# A minibinder against a clostridial DUF192 domain-containing protein

The starting design is a helical minibinder of 93 residues that rests its third and fourth helices against the target, a DUF192 domain-containing protein from Clostridia. All structures and binding outcomes described here are computed, and none has been measured in a laboratory.

Target sequence, possibly a single domain of the protein: MLQFKMRWPQFGLSVRCTSCGKNDEALRIFLANMPVKTVQGHEMVGGWMLRDRSVYLKKQIFDIPAERLGQETMAEAPVGRISLLFPQGNCTELLVKYDACADTRSYVPIATVEPDDMEVLQQAGRLQWKSATRTKEIVIVEFAQEEE

Starting binder sequence: SLDEIFQKLEKEFIEAFKNGDFDFLKNIPEFSDDEEKMIAYIQNMLQMKFFYELMKAIKDTEDQDEILEKLEKLQQKIYKNIDKYIDYYLEKQ

Structure prediction before any mutation:
Amino acid sequence: MLQFKMRWPQFGLSVRCTSCGKNDEALRIFLANMPVKTVQGHEMVGGWMLRDRSVYLKKQIFDIPAERLGQETMAEAPVGRISLLFPQGNCTELLVKYDACADTRSYVPIATVEPDDMEVLQQAGRLQWKSATRTKEIVIVEFAQEEE
Amino acid sequence: SLDEIFQKLEKEFIEAFKNGDFDFLKNIPEFSDDEEKMIAYIQNMLQMKFFYELMKAIKDTEDQDEILEKLEKLQQKIYKNIDKYIDYYLEKQ
């Protein structure tokens, strides 16, 4: 089972993430680059989701033909879905839906936060909103396979 | 330069605000107040506009620490300047 953790050391929070079965080719490339640290932000337009605008992915992820990528809209995605904005306009972004979201663009889902960790994810999402809008704190997120 | 990009984004954002393009946010109950909506929207627009330039700067880099440093510097520049954009909008109200 393809799995990883998403961690917020500054919040003292962590969630477990498991492949959603839709795009394991892309997920394996992401896993191969772990551990990864990046600056995580928050999306306002379209709903409650976290947005990692520059997750480092090696060039080979751009080699996946579009016809092999399963897609869904963020509105269709379950809460807890982790998706790539991929490969549109050369953007490689990772998005995490943590609450209601009506964005109708198509994304490439790769994983879902485990149900038992959903409240932790939603707490992290609210802290990210506070960081972005009030404290203006730079939040570093970590992705790693280790321990599991 | 980042300063030139910020100036262009500021102009575009001011025009959109004057045209009422953000008025729909007033009716979304999930948002706590208009200032938070404005801050988040400005931040997302600045990040989106800089994303392409950042990707070009790092496309051949294999050093994740260098990438992280550049991301941190970009976000710091956005935070440092966002209050200036907010003050401008409040003055123009």
């Amino acid at each position: 089972m393809l799995q990883f953790k998403m961690r917020w050391p500054q919040f003292g929070l962590s969630v477990r993430c498991t492949s959603c079965g839709k795009n394991d080719e892309a997920l394996r490339i992401f896993l191969a680059n772990m551990p990864v640290k990046t600056v995580q932000g928050h999306e306002m337009v379209g709903g409650w989701m976290l947005r990692d605008r520059s997750v480092y992915l090696k060039k080979q992820i751009f080699d996946i033909p579009a016809e092999r990528l399963g897609q869904e809209t963020m509105a269709e995605a379950p809460v807890g879905r982790i998706s790539l904005l991929f490969p549109q306009g050369n953007c490689t972004e990772l998005l995490v839906k943590y609450d209601a979201c009506a964005d109708t663009r198509s994304y490439v889902p790769i994983a879902t936060v485990e149900p038992d960790d959903m409240e932790v994810l939603q707490q992290a999402g609210r802290l990210q909103w506070k960081s972005a809008t009030r404290t203006k704190e730079i939040v570093i997120v970590e992705f790693a396979q280790e321990e599991e | 330069s980042l300063d030139e990009i910020f100036q262009k984004l500021e102009k575009e954002f001011i025009e959109a605000f004057k045209n009422g393009d953000f008025d729909f946010l007033k009716n979304i109950p999930e948002f706590s107040d208009d200032e938070e909506k404005m801050i988040a929207y400005i931040q997302n627009m600045l990040q989106m506009k800089f994303f392409y330039e950042l990707m070009k700067a790092i496309k051949d880099t294999e050093d994740q620490d260098e990438i992280l440093e550049k991301l941190e510097k970009l976000q710091q520049k956005i935070y440092k300047n966002i209050d200036k954009y907010i003050d401008y909008y409040l003055e123009k109200q």

On binder helix 3, E36 forms a salt bridge with target R134, A40 nestles against target M44 and W129, and Q47 and F51 meet target R53. On helix 4, I67, L68 and L71 cover a patch that includes target Y56, T38 and V39. Farther along, binder Y79 lies against the target loop from K136 to I138, and binder D83 pairs with target K136. Each trial modifies the incumbent, the best design so far.

## Trial 1: Position 30

Provided E to V at position 30 is present, the binder's predicted hold on the target stays about the same. The glutamate, in a binder loop, has no lasting partner, whereas valine reaches target W48 and W129. The added nonpolar contact brings no evident gain, and the starting design remains the incumbent.

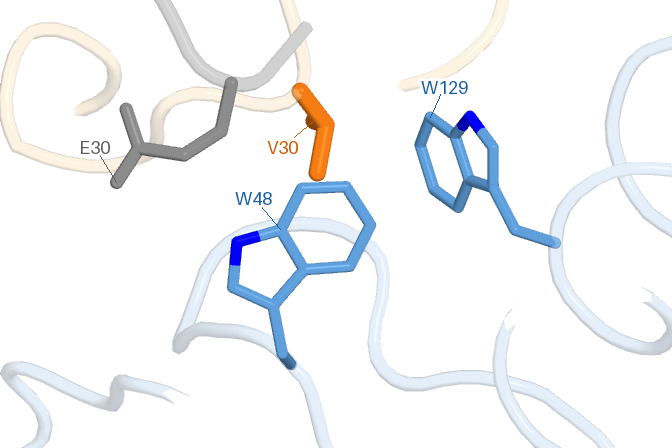
E to V at position 30, with the old side chain gray, the new one orange, and target W48 and W129 blue. Dashes in these pictures mark polar contacts in a single prediction; some don't hold up in repeat predictions, and the text doesn't count them.

## Trial 2: Position 64

Q to E at position 64 is tried, and modelled binding drops. On helix 4, glutamine hydrogen-bonds to the backbone of target N33 and leans on target Y56. Glutamate trades these for contact with target K58. Despite that lysine's opposite charge, the cost of stripping water from a carboxylate may outweigh any attraction. Glutamine stays.

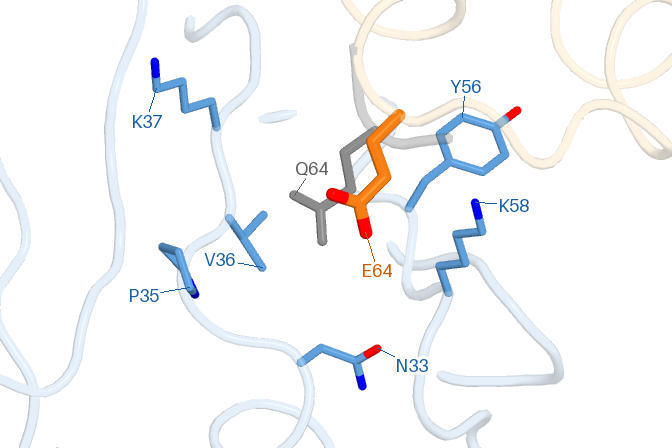
Q to E at position 64, with target N33, Y56 and K58.

## Trial 3: Position 62

For E to D at position 62, predicted binding is steady. This binder loop residue only grazes target Y56, and the shorter aspartate makes no consistent contact. Little seems to depend on that touch, and the incumbent stands.

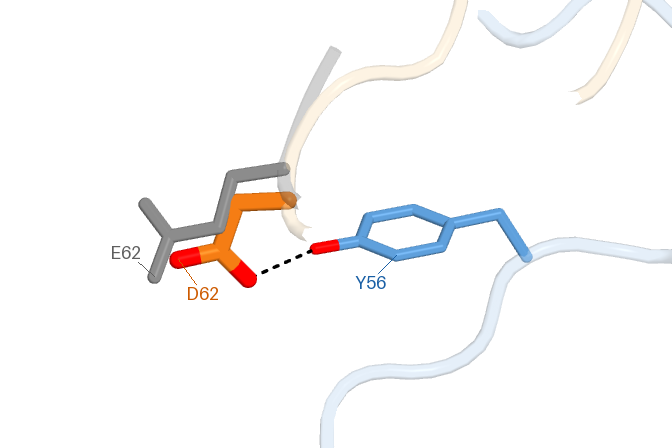
E to D at position 62, with target Y56.

## Trial 4: Position 40

With A to K at position 40, the binder's hold is predicted to loosen sharply. Alanine on helix 3 fits against target M44 and W129, while the lysine variant cannot be placed reliably on the target. A plausible cause is the burial of a charge against these nonpolar side chains. The substitution is discarded.

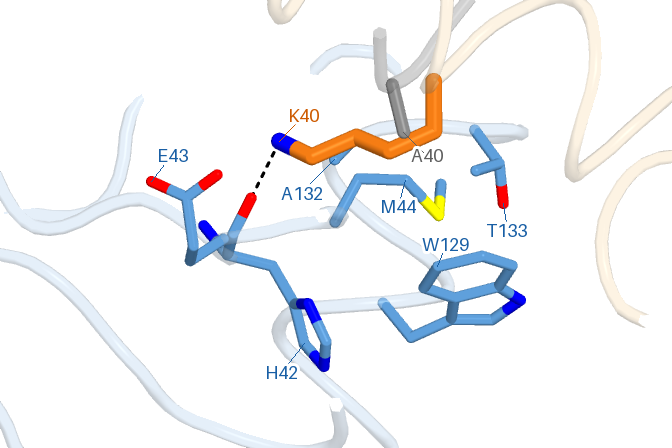
A to K at position 40, with target H42, M44 and W129.

## Trial 5: Position 51

F to Y at position 51 is tried, and computed binding holds steady. Both rings lie against target R53 from helix 3, although tyrosine loses the contact with target E93. The shared pairing of ring and arginine may be what matters. Phenylalanine is retained.

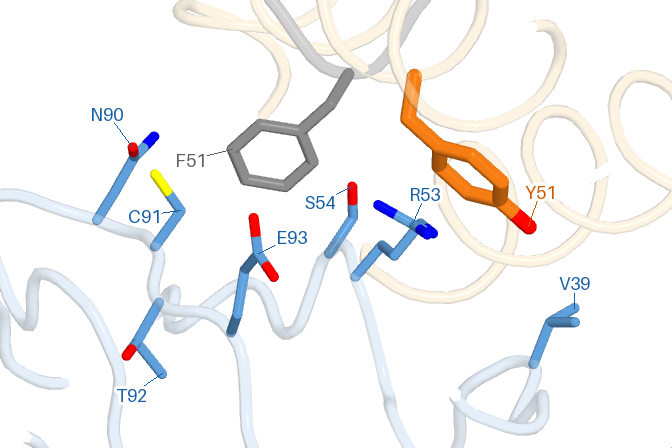
F to Y at position 51, with target R53, S54 and E93.

## Trial 6: Position 52

For Y to F at position 52, predicted binding is about level. Neither ring on helix 3 engages the target consistently, so the hydroxyl has no evident interface role. Contact with target V45 passes from binder Y41 to N44, and the incumbent is unchanged.

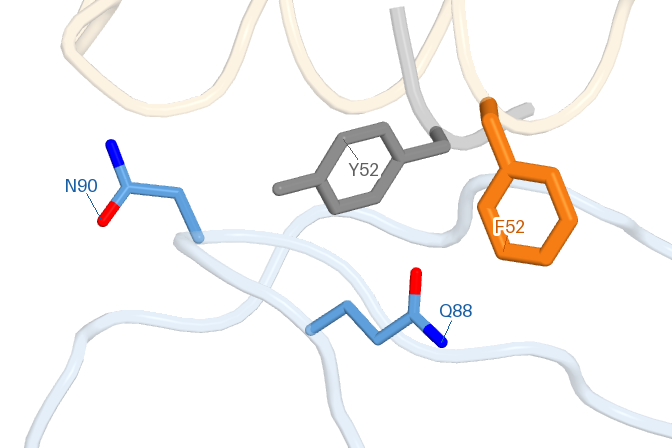
Y to F at position 52, with target Q88 and N90.

## Trial 7: Positions 48 and 68

Provided M to L at position 48 and L to D at position 68 are both present, the modelled hold loosens greatly. Binder M48 only brushes target R53, whereas L68 on helix 4 sits against target K37 and T38. The variant has no dependable bound arrangement and is dropped. Putting a charge in place of the packed leucine is the likelier cause, but neither substitution is tested alone.

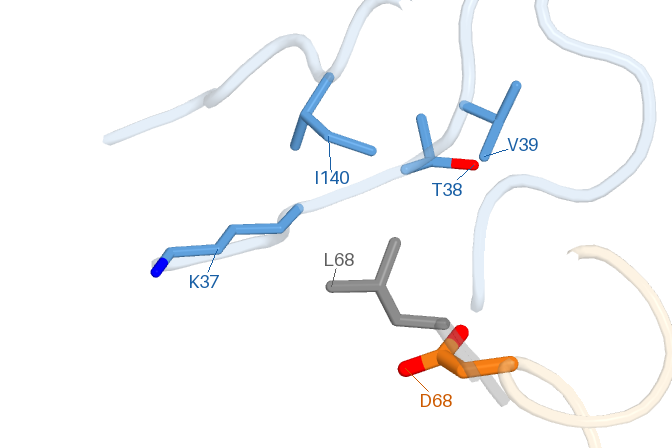
L to D at position 68, with the variant overlaid on the earlier design's pose beside target K37, T38, V39 and I140.

## Trial 8: Position 44

N to S at position 44 is tried, and modelled binding changes little. Asparagine on helix 3 skims target H42 through V45 and R53, while serine hydrogen-bonds to that arginine. The new bond may simply replace one to water, yielding no net benefit. Asparagine stays.

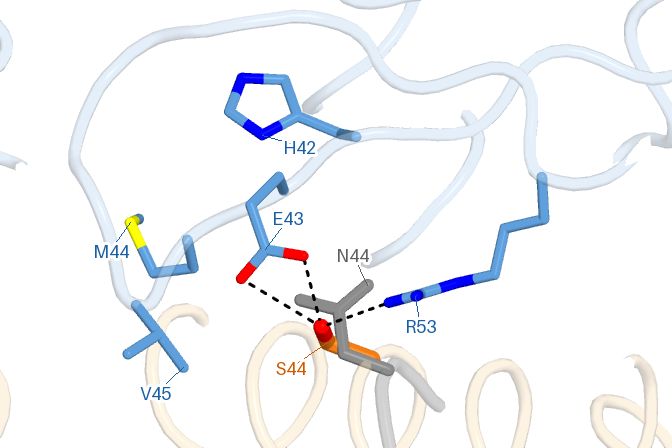
N to S at position 44, with target H42 through V45 and R53.

## Trial 9: Position 48

For M to W at position 48, computed binding is steady. Like methionine, the bulkier tryptophan scarcely reaches target R53, suggesting spare room beside helix 3. Binder Y79 loses its packing and backbone hydrogen bond with target E137 at no apparent cost. The incumbent stands.

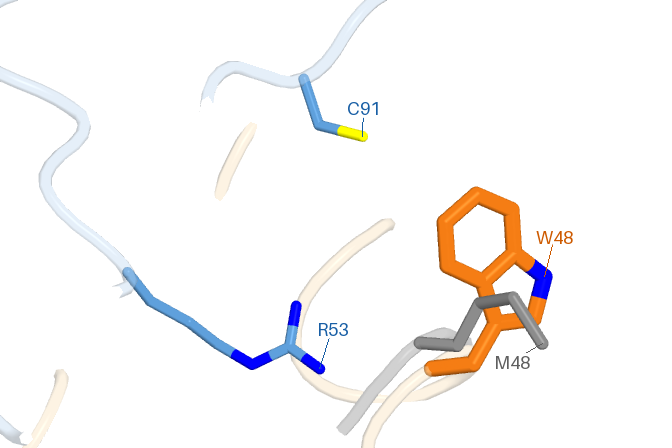
M to W at position 48, with target R53 and C91.

## Trial 10: Position 30

With E to G at position 30, the binder's hold is predicted to tighten. Neither residue keeps a contact with the target, so contacts do not explain the gain. Valine also removed the charge without helping, which hints that glycine's backbone freedom suits this loop. The G30 design becomes the incumbent.

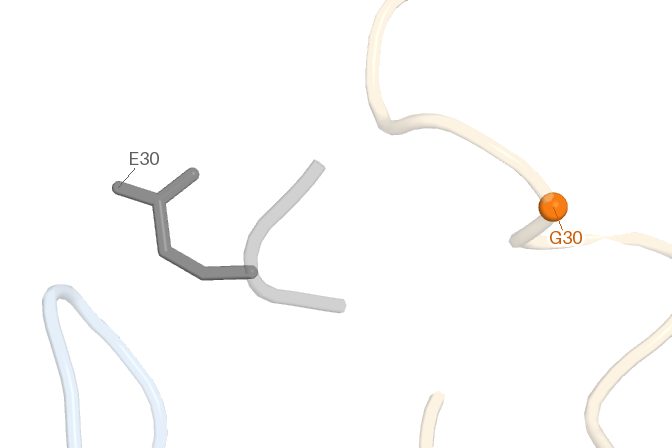
E to G at position 30, with the old binder overlaid on the new pose and no target residue near enough to draw.

## Trial 11: Position 64

Q to M at position 64 is tried, and predicted binding holds steady. In this incumbent, glutamine only skirts target P35 through K37 and Y56, while methionine settles against target Y56 and K58. A neutral, flexible chain seems acceptable where glutamate was unfavorable, but it is not carried forward.

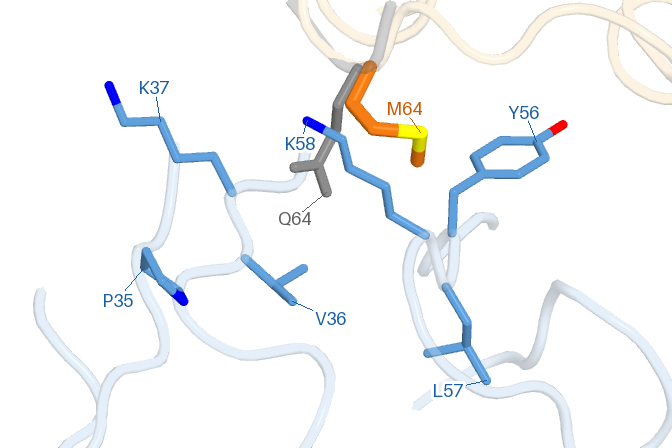
Q to M at position 64, with target K37, Y56 and K58.

## Trial 12: Position 52

For Y to P at position 52, modelled binding is higher. Neither residue has a stable target partner, leaving the result unexplained by contacts. Proline often bends or disrupts a helix, and it might reshape helix 3 in a way that phenylalanine could not. P52 joins G30 in the incumbent.

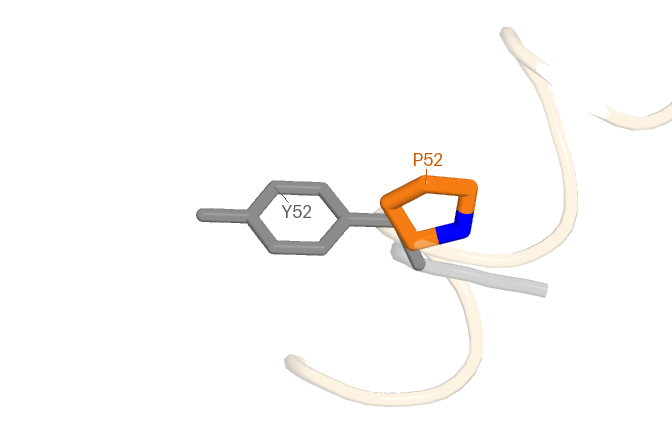
Y to P at position 52, with no target residue near enough to draw.

## Trial 13: Position 59

Provided K to E at position 59 is present, the expected hold is much the same. The loop lysine lightly touches target Y56 and N90, whereas glutamate bonds to Y56 through its own backbone, an interaction that requires no particular charge. Binder N44 also gains hydrogen bonds to the backbone of target H42 and M44. These additions bring no clear advantage, and lysine stays.

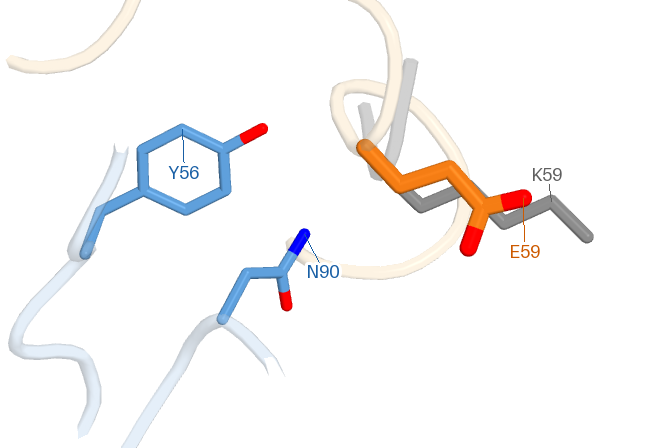
K to E at position 59, with target Y56 and N90.

## Trial 14: Position 40

A to Q at position 40 is tried, and computed binding stays level. Glutamine preserves alanine's contacts with target M44 and W129, and also rests on target H42 and bonds to its backbone. The site evidently admits a longer side chain, so lysine's difficulty was probably charge more than size. Alanine is retained.

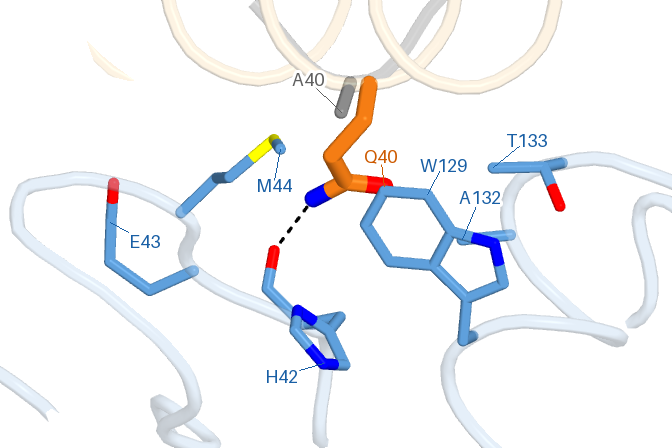
A to Q at position 40, with target H42, M44 and W129.

## Trial 15: Position 75

For Q to L at position 75, predicted binding is lower. Both residues meet target I138 from helix 4, but binder E36 loses contact with target T133, and binder Y79 loses its bond to the target E137 backbone. Each loss was tolerated in an earlier trial, so neither readily explains the decline. Glutamine stays.

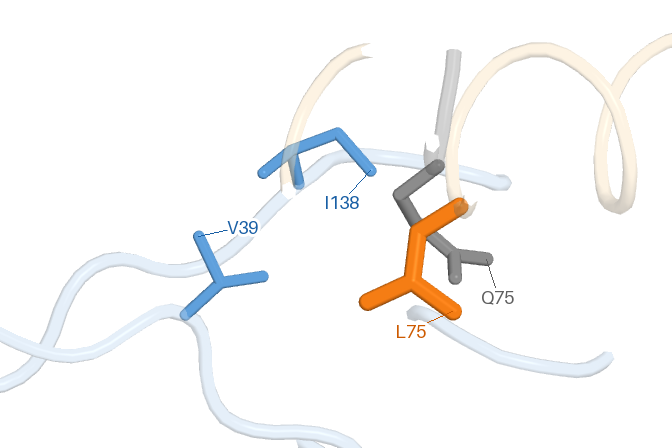
Q to L at position 75, with target V39 and I138.

## Trial 16: Positions 64 and 75

With Q to L at position 64 and Q to I at position 75, the modelled hold loosens severely. The incumbent's glutamines contact target K58 and I138, respectively, and the variant yields no trustworthy placement. Given the previous trial, a branched nonpolar residue at position 75 may be partly responsible, though the effects cannot be separated. Both substitutions are discarded.

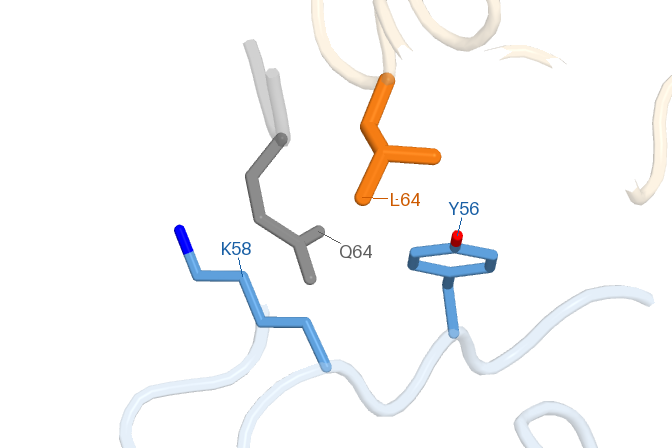
Q to L at position 64, with the variant overlaid on the earlier design's pose beside target Y56 and K58.

## Trial 17: Positions 2 and 55

L to V at position 2 and M to N at position 55 are tried together, and predicted binding rises. Position 2, on helix 1, has no persistent target contact in either form. On helix 3, methionine simply rests on target S54. Asparagine hydrogen-bonds to the target R53 backbone and to target S54 and Y56, and it also lies against Y56 and bonds to it through its own backbone. Binder N44 meanwhile gains bonds to the backbone of target H42 and M44.

An amide both donates and accepts hydrogen bonds, which plausibly suits this polar loop, although no variant isolates its contribution. Both substitutions enter the incumbent.

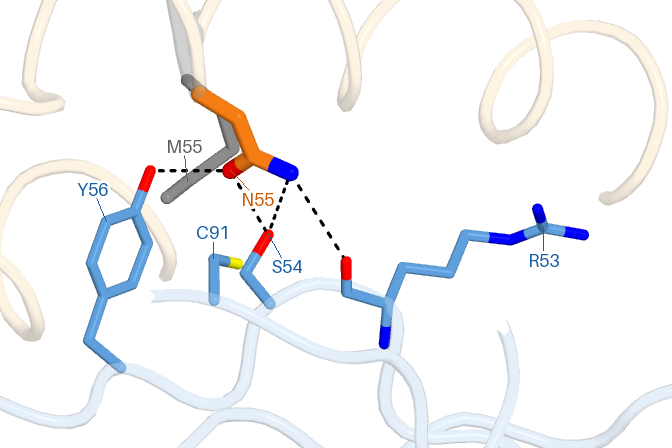
M to N at position 55, with target R53, S54 and Y56.

## Trial 18: Positions 58 and 71

For I to L at position 58 with L to K at position 71, computed binding is lower. Position 58, on helix 3, keeps its contact with target Y56. On helix 4, lysine gives up leucine's contact with target V39, reaching target Y56 and bonding to the target S54 backbone. Binder N55 also loses its bond to the target R53 backbone. Lost nonpolar packing may outweigh the new contacts, but either substitution could contribute, and neither is kept.

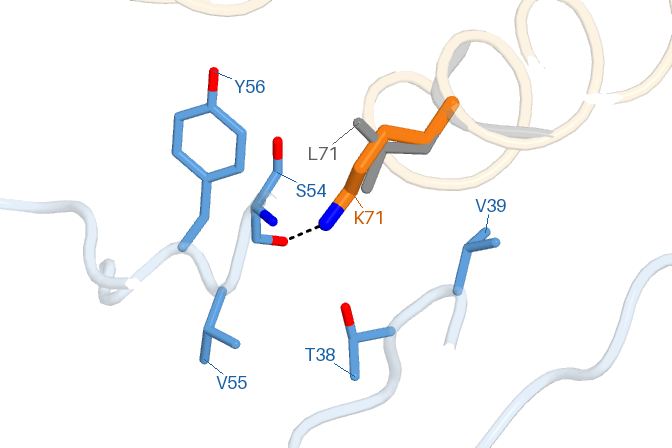
L to K at position 71, with target V39, S54 and Y56.

## The final design

The best design overall comes from trial 17 and is predicted to bind far better than the start. It carries L to V at position 2, E to G at position 30, Y to P at position 52 and M to N at position 55.

Final binder sequence: SVDEIFQKLEKEFIEAFKNGDFDFLKNIPGFSDDEEKMIAYIQNMLQMKFFPELNKAIKDTEDQDEILEKLEKLQQKIYKNIDKYIDYYLEKQ

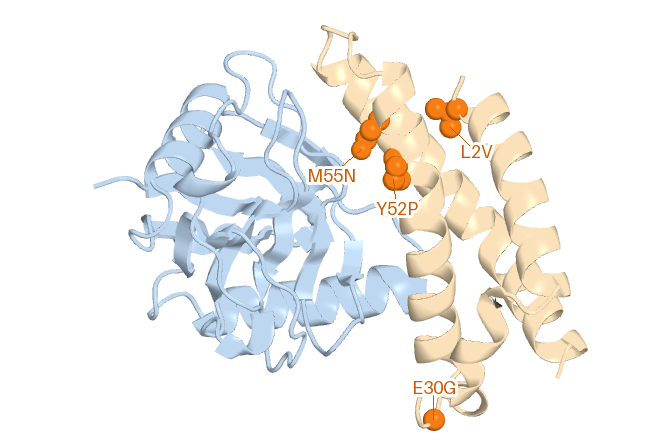
The final complex, with the target pale blue, the binder pale orange and the side chains that differ from the start as orange spheres.

## What this target wants from a binder

Along binder helix 3, the predictions favor a design with an acid at position 36 facing target R134, an uncharged residue at 40 against target M44 and W129, and an aromatic ring at 51 beside target R53. Small polar side chains fit at 44 and 55, notably asparagine at 55 against target R53, S54 and Y56. Glycine at 30 and proline at 52 are also favored, although neither has a lasting target contact.

Along helix 4, the favored design keeps nonpolar residues at 67, 68 and 71, glutamine or methionine at 64, and glutamine at 75. Binder Y79 and D83 engage the target loop around K136, though like E36 they were never varied. The predictions argue against lysine at 40, glutamate at 64 and leucine at 75. Less certainly, because the evidence comes from paired substitutions, they also discourage charges at 68 and 71 and branched nonpolar residues at 64 and 75 together.